Interviewer: The target is a CTP pyrophosphohydrolase from unclassified Lachnospiraceae: MESWDFNESNAMEQWDIFDKNRKKLNYTKPRKSNLEEGEYHLVVRIWIVDDKGNILLSKRNPSKRGGGLWECTGGSVLSGETTEQAVVREVKEELGIELDIAQGNVVMSERRDGHHDFYDIWLFRKNIRLDEIVFDKNEVIDVKWVTIEQYKKMFDNNEVMPTLGFFIEIYEKFISSIS

The starting binder is a nanobody: QVQLQESGGGLVQAGGSLRLSCAASGGTRSIIYMAWFRQAPGKAREFAAGINTVFGSTDYEDSVKGRFTISRDNAKNTMYLQMNSLKPEDTAVYYCAARGTYIYDQRIKPEEYEYWGKGTQVTVSS

Backbone model:
């Protein structure tokens, strides 16, 4: 038997496909497929804030698009998993951290027509020691906690992925809010 | 508490225009999404237009697309609905609504909104 001819790395991850109203359609498409007008997949972005209000950031591997910039964990929801399952999986894969879904919530979910996705913004409250983090060095080369003031300065200095400035307003609404 | 106050309603002839305002006060920093709902006589309250206060994205019910424009003045904490080419079927009480989270597929569900104004009457005569 030529078991070496069968390579599990050739399996294609699949996306469940949704319509403009976030109703699941009856087919999937391979990851990174070009989606048609009216077709969407699900994407999660995961922010982690500790008890002191510090924000966990991870630095992209320089070999990737946007390499060397700071961000938070994100990724696509795969076929057959819920967004909750995808959040837990993505953080485990990138940072080696086991999230408890009860410690977080979706705080914003937007349809992005130009990206062909529904973009779910998750906010978790969790204390994590940096020595507990075991990151995937193909994806992430560094991690740190920053204050909101440091985050603002980093964003103004082009040290953060440019698409993530919106978190300043999310932080103000959900962490800094007096209610 | 967040308080919402609508103004700008009234009587207008078909083909005319009105601009509604919704002034927000109180803990308005907690608001992520604002919307206009309308309730015609004998009908359920339905979504007309909404705006995401973080991304600035807008959405419209199909029957008002191209005729209504929602906008927001962040400095004044005021949302507007410019209503052009009005039709008799636009006659309704218009309600301003706001919520502290935004989930795209819940935007049309009145039960998902935490804060409501008292409404303003719009009457479009033929």
């Amino acid at each position: 038997m030529e078991s070496w001819d069968f390579n599990e790395s050739n399996a294609m991850e699949q996306w469940d496909i949704f319509d403009k109203n976030r109703k699941k359609l009856n087919y999937t498409k391979p990851r990174k497929s070009n989606l048609e007008e009216g077709e969407y997949h699900l994407v999660v972005r995961i922010w982690i804030v500790d008890d002191k209000g510090n924000i966990l950031l991870s630095k992209r591997n320089p070999s990737k698009r946007g390499g060397g910039l700071w961000e938070c964990t994100g990724g696509s929801v795969l076929s057959g998993e819920t967004t909750e399952q995808a959040v837990v999986r993505e953080v485990k894969e990138e940072l080696g951290i086991e999230l408890d879904i009860a410690q977080g919530n979706v705080v914003m979910s937007e349809r992005r027509d130009g990206h062909h996705d529904f973009y779910d913004i998750w906010l978790f409250r969790k204390n994590i020691r940096l020595d507990e983090i075991v990151f995937d060095k193909n994806e992430v080369i560094d991690v740190k906690w920053v204050t909101i003031e440091q985050y603002k300065k980093m964003f103004d200095n082009n040290e953060v992925m440019p698409t993530l400035g919106f978190f300043i307003e999310i932080y103000e609404k959900f962490i800094s809010s007096i209610s | 508490q967040v308080q919402l106050q609508e103004s700008g309603g009234g009587l207008v002839q078909a083909g005319g225009s009105l601009r509604l305002s919704c002034a927000a006060s109180g803990g308005t920093r907690s608001i992520i999404y604002m919307a206009w709902f309308r309730q015609a006589p004998g009908k359920a309250r339905e979504f007309a237009a909404g705006i995401n206060t973080v991304f600035g994205s807008t959405d419209y019910e199909d029957s008002v697309k191209g005729r209504f424009t929602i906008s927001r003045d962040n400095a004044k904490n005021t949302m507007y609905l410019q209503m052009n080419s009005l039709k008799p079927e636009d006659t309704a009480v218009y309600y301003c609504a706001a919520r502290g989270t935004y989930i795209y597929d819940q935007r049309i569900k009145p039960e998902e909104y935490e804060y409501w104004g008292k409404g303003t009457q719009v009457t479009v005569s033929s």

Where do they meet?

Designer: The binder's CDR3 loop pairs its backbone with the target strand running from Val106 to Arg111, while CDR1 and CDR2 reach a helical patch around target Phe166, Lys173 and Phe174. Numbering is sequential along each chain, not an antibody scheme. All structures and binding outcomes here are computed, not measured. Each variant is compared with the parent, the best design up to that point.

Interviewer: In the binder, Ser57 hydrogen-bonds to target Glu110, Ile103 rests on target Val106 and Ser109, and Thr28 and Gly100 graze the helix. Is T28E/S57P/G100D/I103V predicted to bind better, worse or the same?

Designer: Far worse, with no reliable pose. Proline removes a hydrogen-bonding hydroxyl and valine shortens a packing side chain, but the four substitutions cannot be judged separately.

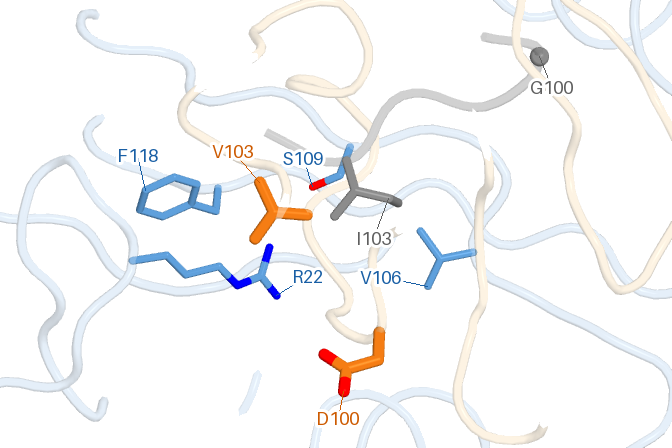
I103V and G100D near target Arg22, Val106, Ser109 and Phe118, with old side chains gray, new ones orange and target residues blue. Each close-up shows one of several predicted models, with close polar atoms joined by dashes; the discussion ignores those that don't recur across predictions.

Interviewer: Binder Tyr102 lies against target Met108, Ser109 and Glu110, with a backbone bond to Ser109 and a hydrogen bond to Glu110. Is Y102F predicted to bind less well than the parent?

Designer: No, comparable binding is predicted, and the parent stays. Phenylalanine keeps the packing and backbone bond, losing only the bond to Glu110, so the hydroxyl seems dispensable.

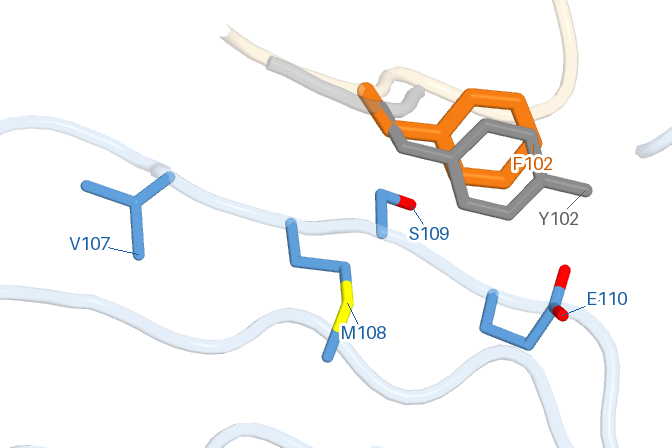
Y102F beside target Val107, Met108, Ser109 and Glu110.

Interviewer: Binder Arg29 and Ile31 bond to target Lys173 through their backbones, Ser57 bonds to target Glu110, and Gly100 brushes target Phe174. Does R29T/I31R/S57R/G100S make a better or worse binder?

Designer: Neither; predicted binding stays comparable, so the parent remains. Binder Arg57 forms salt bridges with target Glu110 and Asp113, and binder Asn52, Thr101 and Tyr102 gain contacts. But Arg57 also nears the target's positive Arg111, and position 29 loses its bond. Gains and losses may cancel.

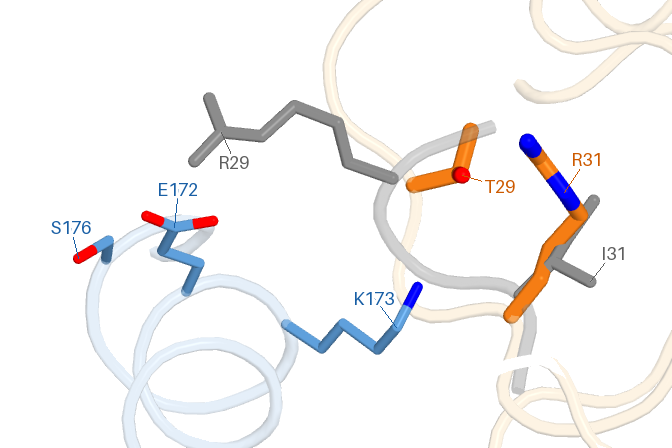
R29T and I31R near target Glu172, Lys173 and Ser176.

Interviewer: Binder Ile32 sits against target Lys173 and Phe174. How would I32L change engagement?

Designer: It weakens predicted engagement. Leucine additionally reaches target Met108 and Ile170, but binder Arg29 and Ile31 lose their bonds to Lys173, and binder Thr101 leaves Phe174. Its different branching probably shifts the loop.

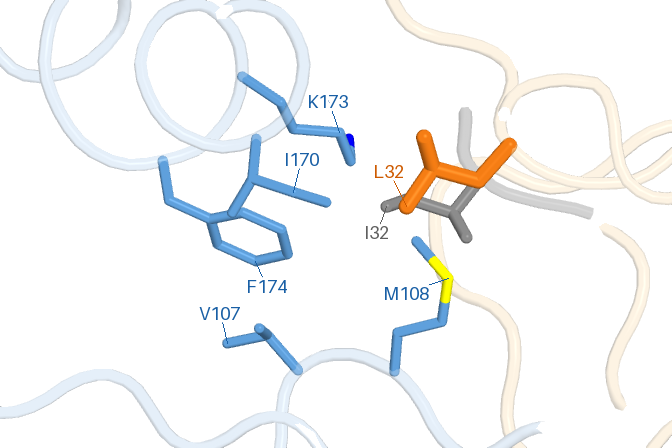
I32L among target Val107, Met108, Ile170, Lys173 and Phe174.

Interviewer: Binder Ile31 bonds to target Lys173, Tyr102 lies along the strand, and Arg107 skims target Asn21. Estimate whether I31V/Y102L/R107Y improves, impairs or maintains predicted binding.

Designer: It likely impairs it. Binder Val31 keeps its bond and Tyr107 makes no lasting contact. Leu102 retains only its backbone bond, while binder Ile103 and Tyr104 lose their hold on target Ser109. The missing ring may loosen the pairing, though it is not the only change.

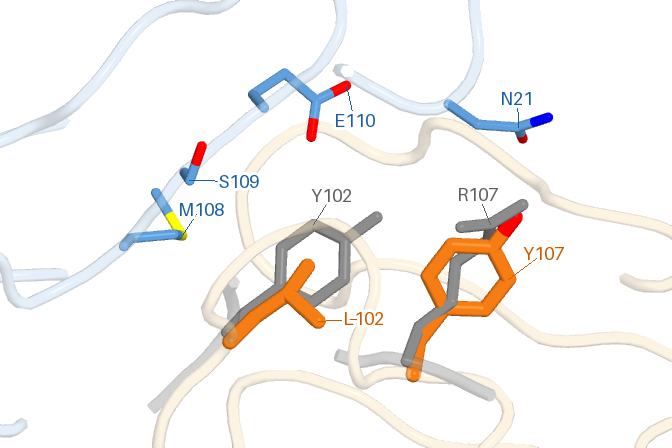
Y102L and R107Y with target Asn21, Met108, Ser109 and Glu110.

Interviewer: Take binder Arg107 alone, with its faint contact to target Asn21. Is R107P better, worse or the same?

Designer: Far worse in the prediction, with no convincing pose. So slight a contact cannot explain that. Proline restricts the backbone and may distort CDR3.

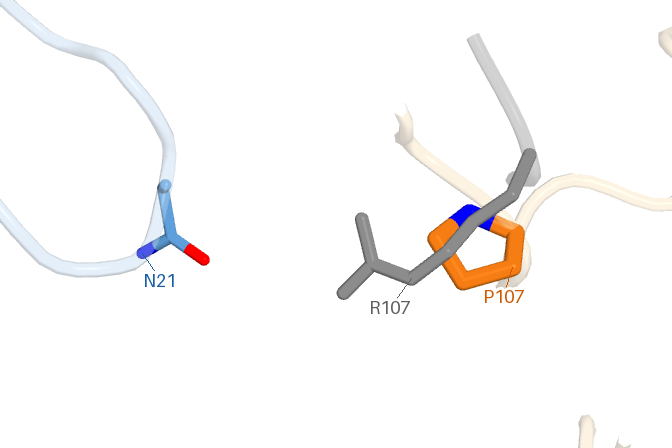
R107P near target Asn21.

Interviewer: Binder Phe55 contacts target Met108, Glu110 and Phe166. Binder Tyr104 bonds to target Ser109 and Arg111 and leans on Arg111 and Phe118. Binder Arg29 holds the helix, and Ile103 the strand. Is R29Y/F55H/I103V/Y104F expected to bind less well than the parent?

Designer: Yes, predicted binding is much weaker, and no dependable pose emerges. Polar histidine may suit the greasy surroundings of position 55 poorly, but all three loops change at once.

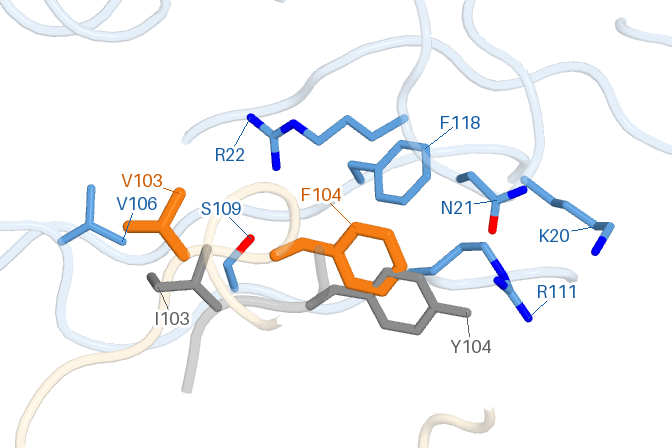
Y104F and I103V with target Lys20, Asn21, Arg22, Val106, Ser109, Arg111 and Phe118.

Interviewer: Back to binder Ile32, against target Lys173 and Phe174. Does I32D make a better or worse binder?

Designer: A far worse one, by prediction, without a settled pose. Although a lysine is nearby, burying a carboxylate beside Phe174 probably costs more than any attraction repays.

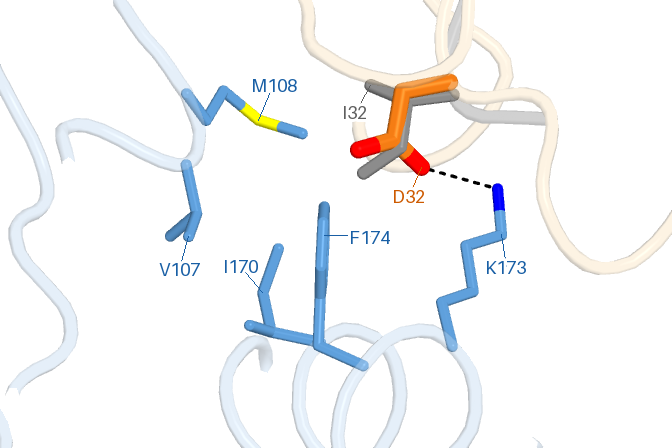
I32D among target Val107, Met108, Ile170, Lys173 and Phe174.

Interviewer: Binder Ile31 bonds to target Lys173, Val54 touches target Met108, Glu169 and Lys173, and Tyr102 and Tyr104 pair with the strand. How would I31F/V54I/Y102F/Y104F change engagement?

Designer: It strengthens predicted engagement, and this variant becomes the parent. Both CDR3 rings keep their packing and backbone bonds to target Ser109. Binder Phe102 adds a backbone bond to target Val107, and binder Asn52 bonds to target Glu110, although positions 29, 31 and 54 let go of Lys173. Better strand pairing may outweigh that loss, but no single substitution can claim the gain.

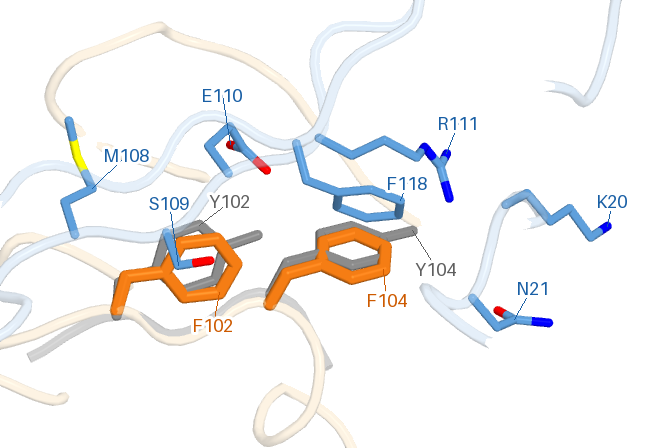
Y104F and Y102F with target Lys20, Asn21, Met108, Ser109, Glu110, Arg111 and Phe118.

Interviewer: Now binder Ile54 touches target Met108 and Glu169, Phe55 also reaches target Tyr119, Thr101 meets target Val107 and Phe174, and Phe102 lines the strand. What is your estimate for I54L/F55W/T101M/F102L?

Designer: It is predicted to impair binding severely, leaving no trustworthy pose. All four replacements are hydrophobic, which suggests that shape matters as well as greasiness.

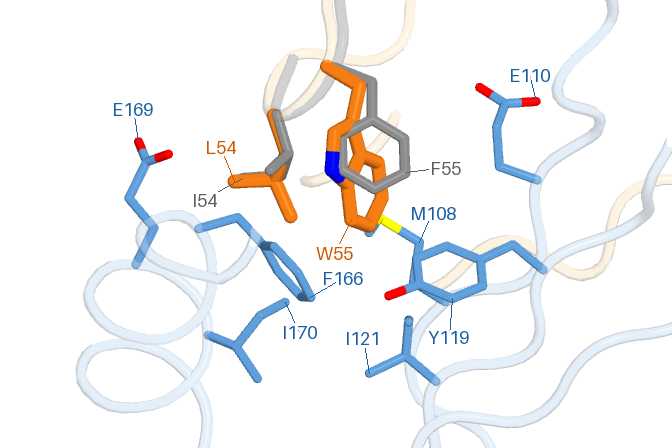
F55W and I54L, laid onto the parent's pose, with target Met108, Glu110, Tyr119, Ile121, Phe166, Glu169 and Ile170.

Interviewer: Binder Arg99 has no stable contact, Thr101 touches target Val107 and Phe174, and Phe102 and Phe104 bond to the strand. Is R99G/T101V/F102L/F104Y better, worse or the same?

Designer: Predicted to be worse. Binder Leu102 only grazes target Ser109, Val101 leaves Phe174, and the backbone bonds at 102 and 104 vanish. Binder Tyr104 bonds to target Arg111 and binder Arg107 forms a salt bridge with target Glu110, but these apparently cannot replace the pairing.

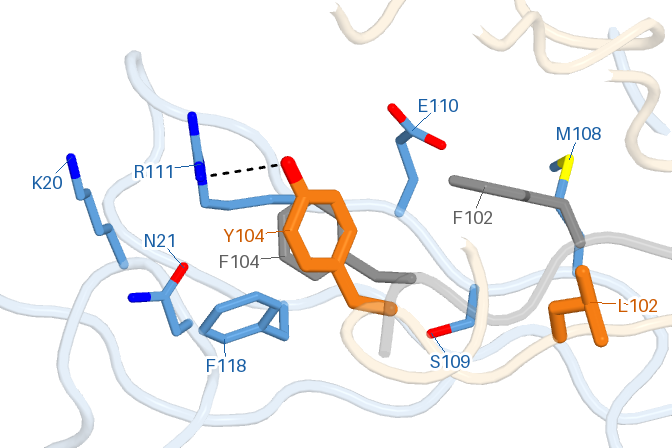
F104Y and F102L with target Lys20, Asn21, Met108, Ser109, Glu110, Arg111 and Phe118.

Interviewer: In this parent, binder Ile32 rests on target Met108 and Phe174. Would one anticipate a drop in predicted binding from I32V?

Designer: Yes, it is predicted to bind far less well. Valine keeps both partners and adds target Lys173, and other contacts appear, including a salt bridge from binder Asp62 to target Lys20. The contacts do not explain the drop; isoleucine's exact shape may matter.

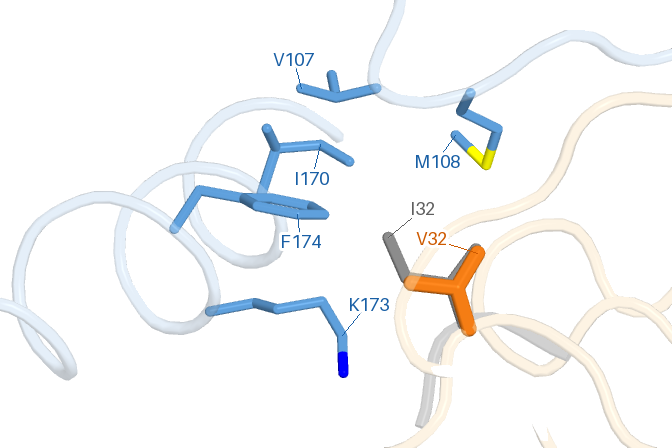
I32V among target Val107, Met108, Ile170, Lys173 and Phe174.

Interviewer: Binder Phe102 bonds to the backbone of target Val107 and Ser109 and covers Met108 through Glu110. Does F102M make a better or worse binder?

Designer: A far worse predicted binder. Methionine keeps only the Ser109 bond, and binder Phe104 loses its own. This single substitution suggests that a flat ring holds the loop against the strand, consistent with the leucine variants.

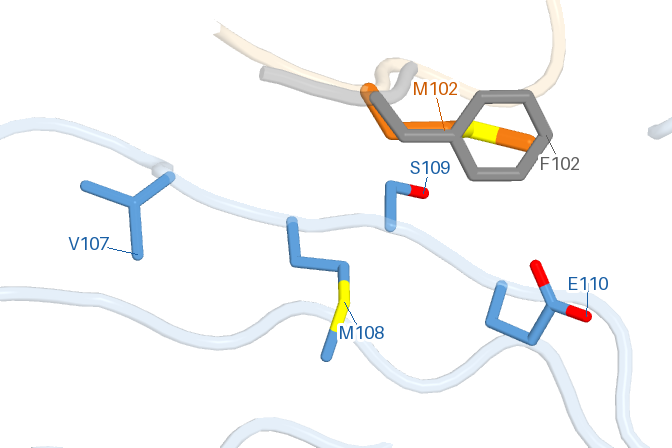
F102M beside target Val107, Met108, Ser109 and Glu110.

Interviewer: Binder Asn52 bonds to target Glu110, Ile103 contacts target Val106 and Ser109, and Phe104 lies on target Arg111 and Phe118. How would N52Y/I103N/F104H change engagement?

Designer: It greatly weakens predicted engagement, and the binder docks differently. Its Tyr52 meets target Phe174, His104 meets target Lys173, and Asn103 has no steady partner. Changing three contacts together probably removes the anchorage on the strand.

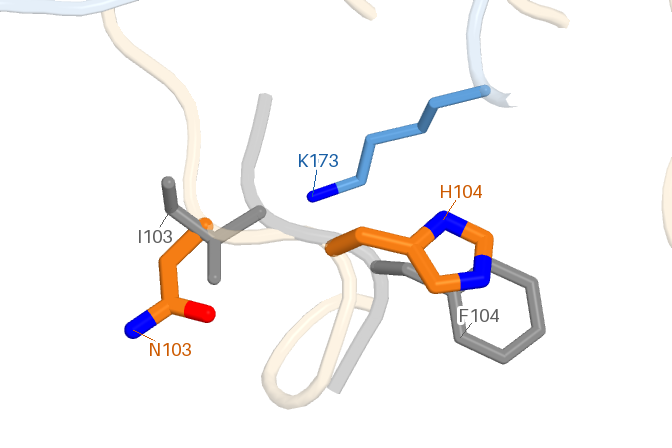
F104H and I103N near target Lys173, with the parent laid onto the variant's pose.

Interviewer: Binder Phe55 nestles among target Met108, Glu110, Tyr119 and Phe166. Estimate whether F55E improves, impairs or maintains predicted binding.

Designer: It likely impairs it greatly, and no credible pose remains. Glutamate would put a charge in a largely hydrophobic pocket, beside the equally negative Glu110.

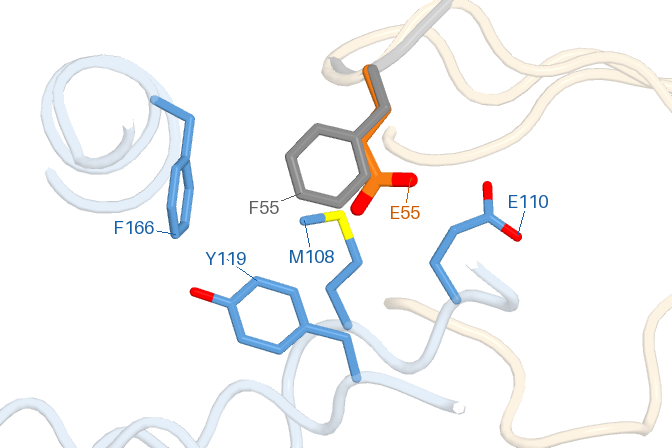
F55E, laid onto the parent's pose, with target Met108, Glu110, Tyr119 and Phe166.

Interviewer: With the same phenylalanine in that pocket, is F55W better, worse or the same?

Designer: Far worse, the prediction says, again without a firm pose. Tryptophan is aromatic but presumably too bulky. This alone could account for the result of the earlier combination containing it.

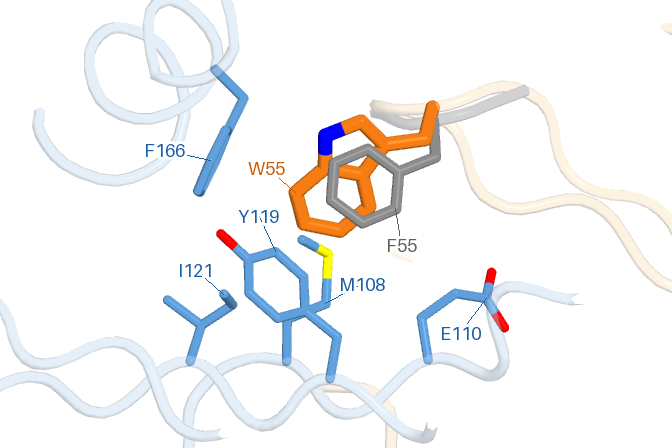
F55W, laid onto the parent's pose, with target Met108, Glu110, Tyr119, Ile121 and Phe166.

Interviewer: Binder Asp59 only brushes target Arg111. Is D59H expected to bind less well than the parent?

Designer: No, it is predicted to bind far better, and this is the new parent. Histidine hydrogen-bonds to target Glu110. The likely benefit is twofold: a negative charge near that glutamate disappears, and a hydrogen-bond donor takes its place.

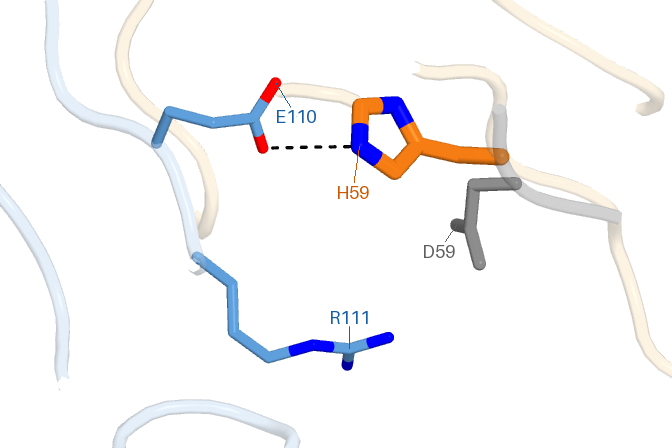
D59H beside target Glu110 and Arg111.

Interviewer: Binder Thr53 grazes target Glu169 and Lys173, Gly100 grazes target Phe174, and Thr101 sits on target Val107 and Phe174. Does T53E/G100E/T101I make a better or worse binder?

Designer: A better predicted binder, so it is carried forward. Both glutamates stay at the fringe, while binder Ile101 keeps Val107 and Phe174. Isoleucine plausibly suits those nonpolar partners better than threonine, but the contacts change little and the three effects are not separated.

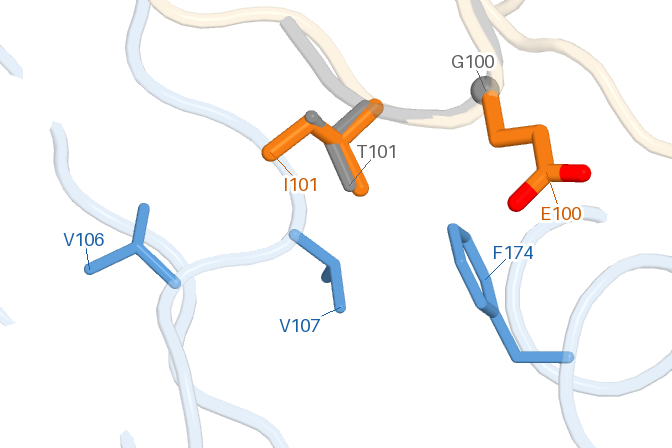
T101I and G100E near target Val106, Val107 and Phe174.

Interviewer: Which design comes out best overall?

Designer: That one, carrying I31F/T53E/V54I/D59H/G100E/T101I/Y102F/Y104F. It is predicted to bind far better than the start, with a confidently modelled interface.

Its sequence is: QVQLQESGGGLVQAGGSLRLSCAASGGTRSFIYMAWFRQAPGKAREFAAGINEIFGSTHYEDSVKGRFTISRDNAKNTMYLQMNSLKPEDTAVYYCAAREIFIFDQRIKPEEYEYWGKGTQVTVSS

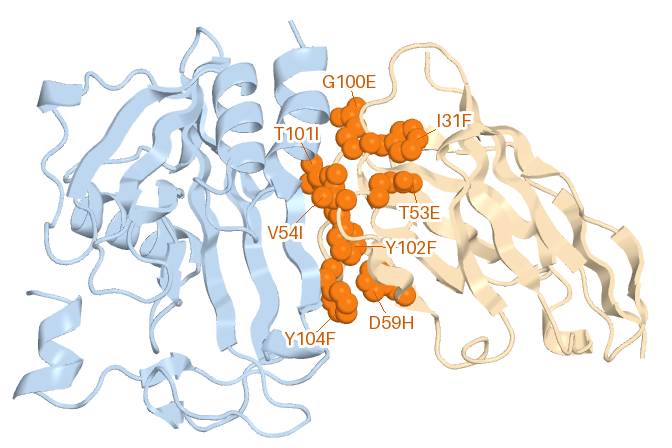
The final complex, target pale blue and binder pale orange, with side chains that differ from the start as orange spheres.

Interviewer: What does this target want from a binder?

Designer: The predictions favor a CDR3 paired with the backbone of target Val107 and Ser109, supported by aromatic rings at binder positions 102 and 104 and isoleucines at 101 and 103. Tyrosine and phenylalanine serve about equally at 102.

Over the target's hydrophobic surface, formed by Met108, Phe166 and Phe174, they favor closely fitted side chains: the binder's Ile32 and Phe55, with Ile54 alongside. Around target Glu110 they favor hydrogen-bond donors, namely the binder's Asn52, Ser57 and especially His59.

They disfavor acids at binder positions 32, 55 and 59, leucine or valine at 32, tryptophan at 55, loss of the ring at 102, and proline at 107. Extra salt bridges are no guarantee of better predicted binding; shape and backbone pairing appear to matter more.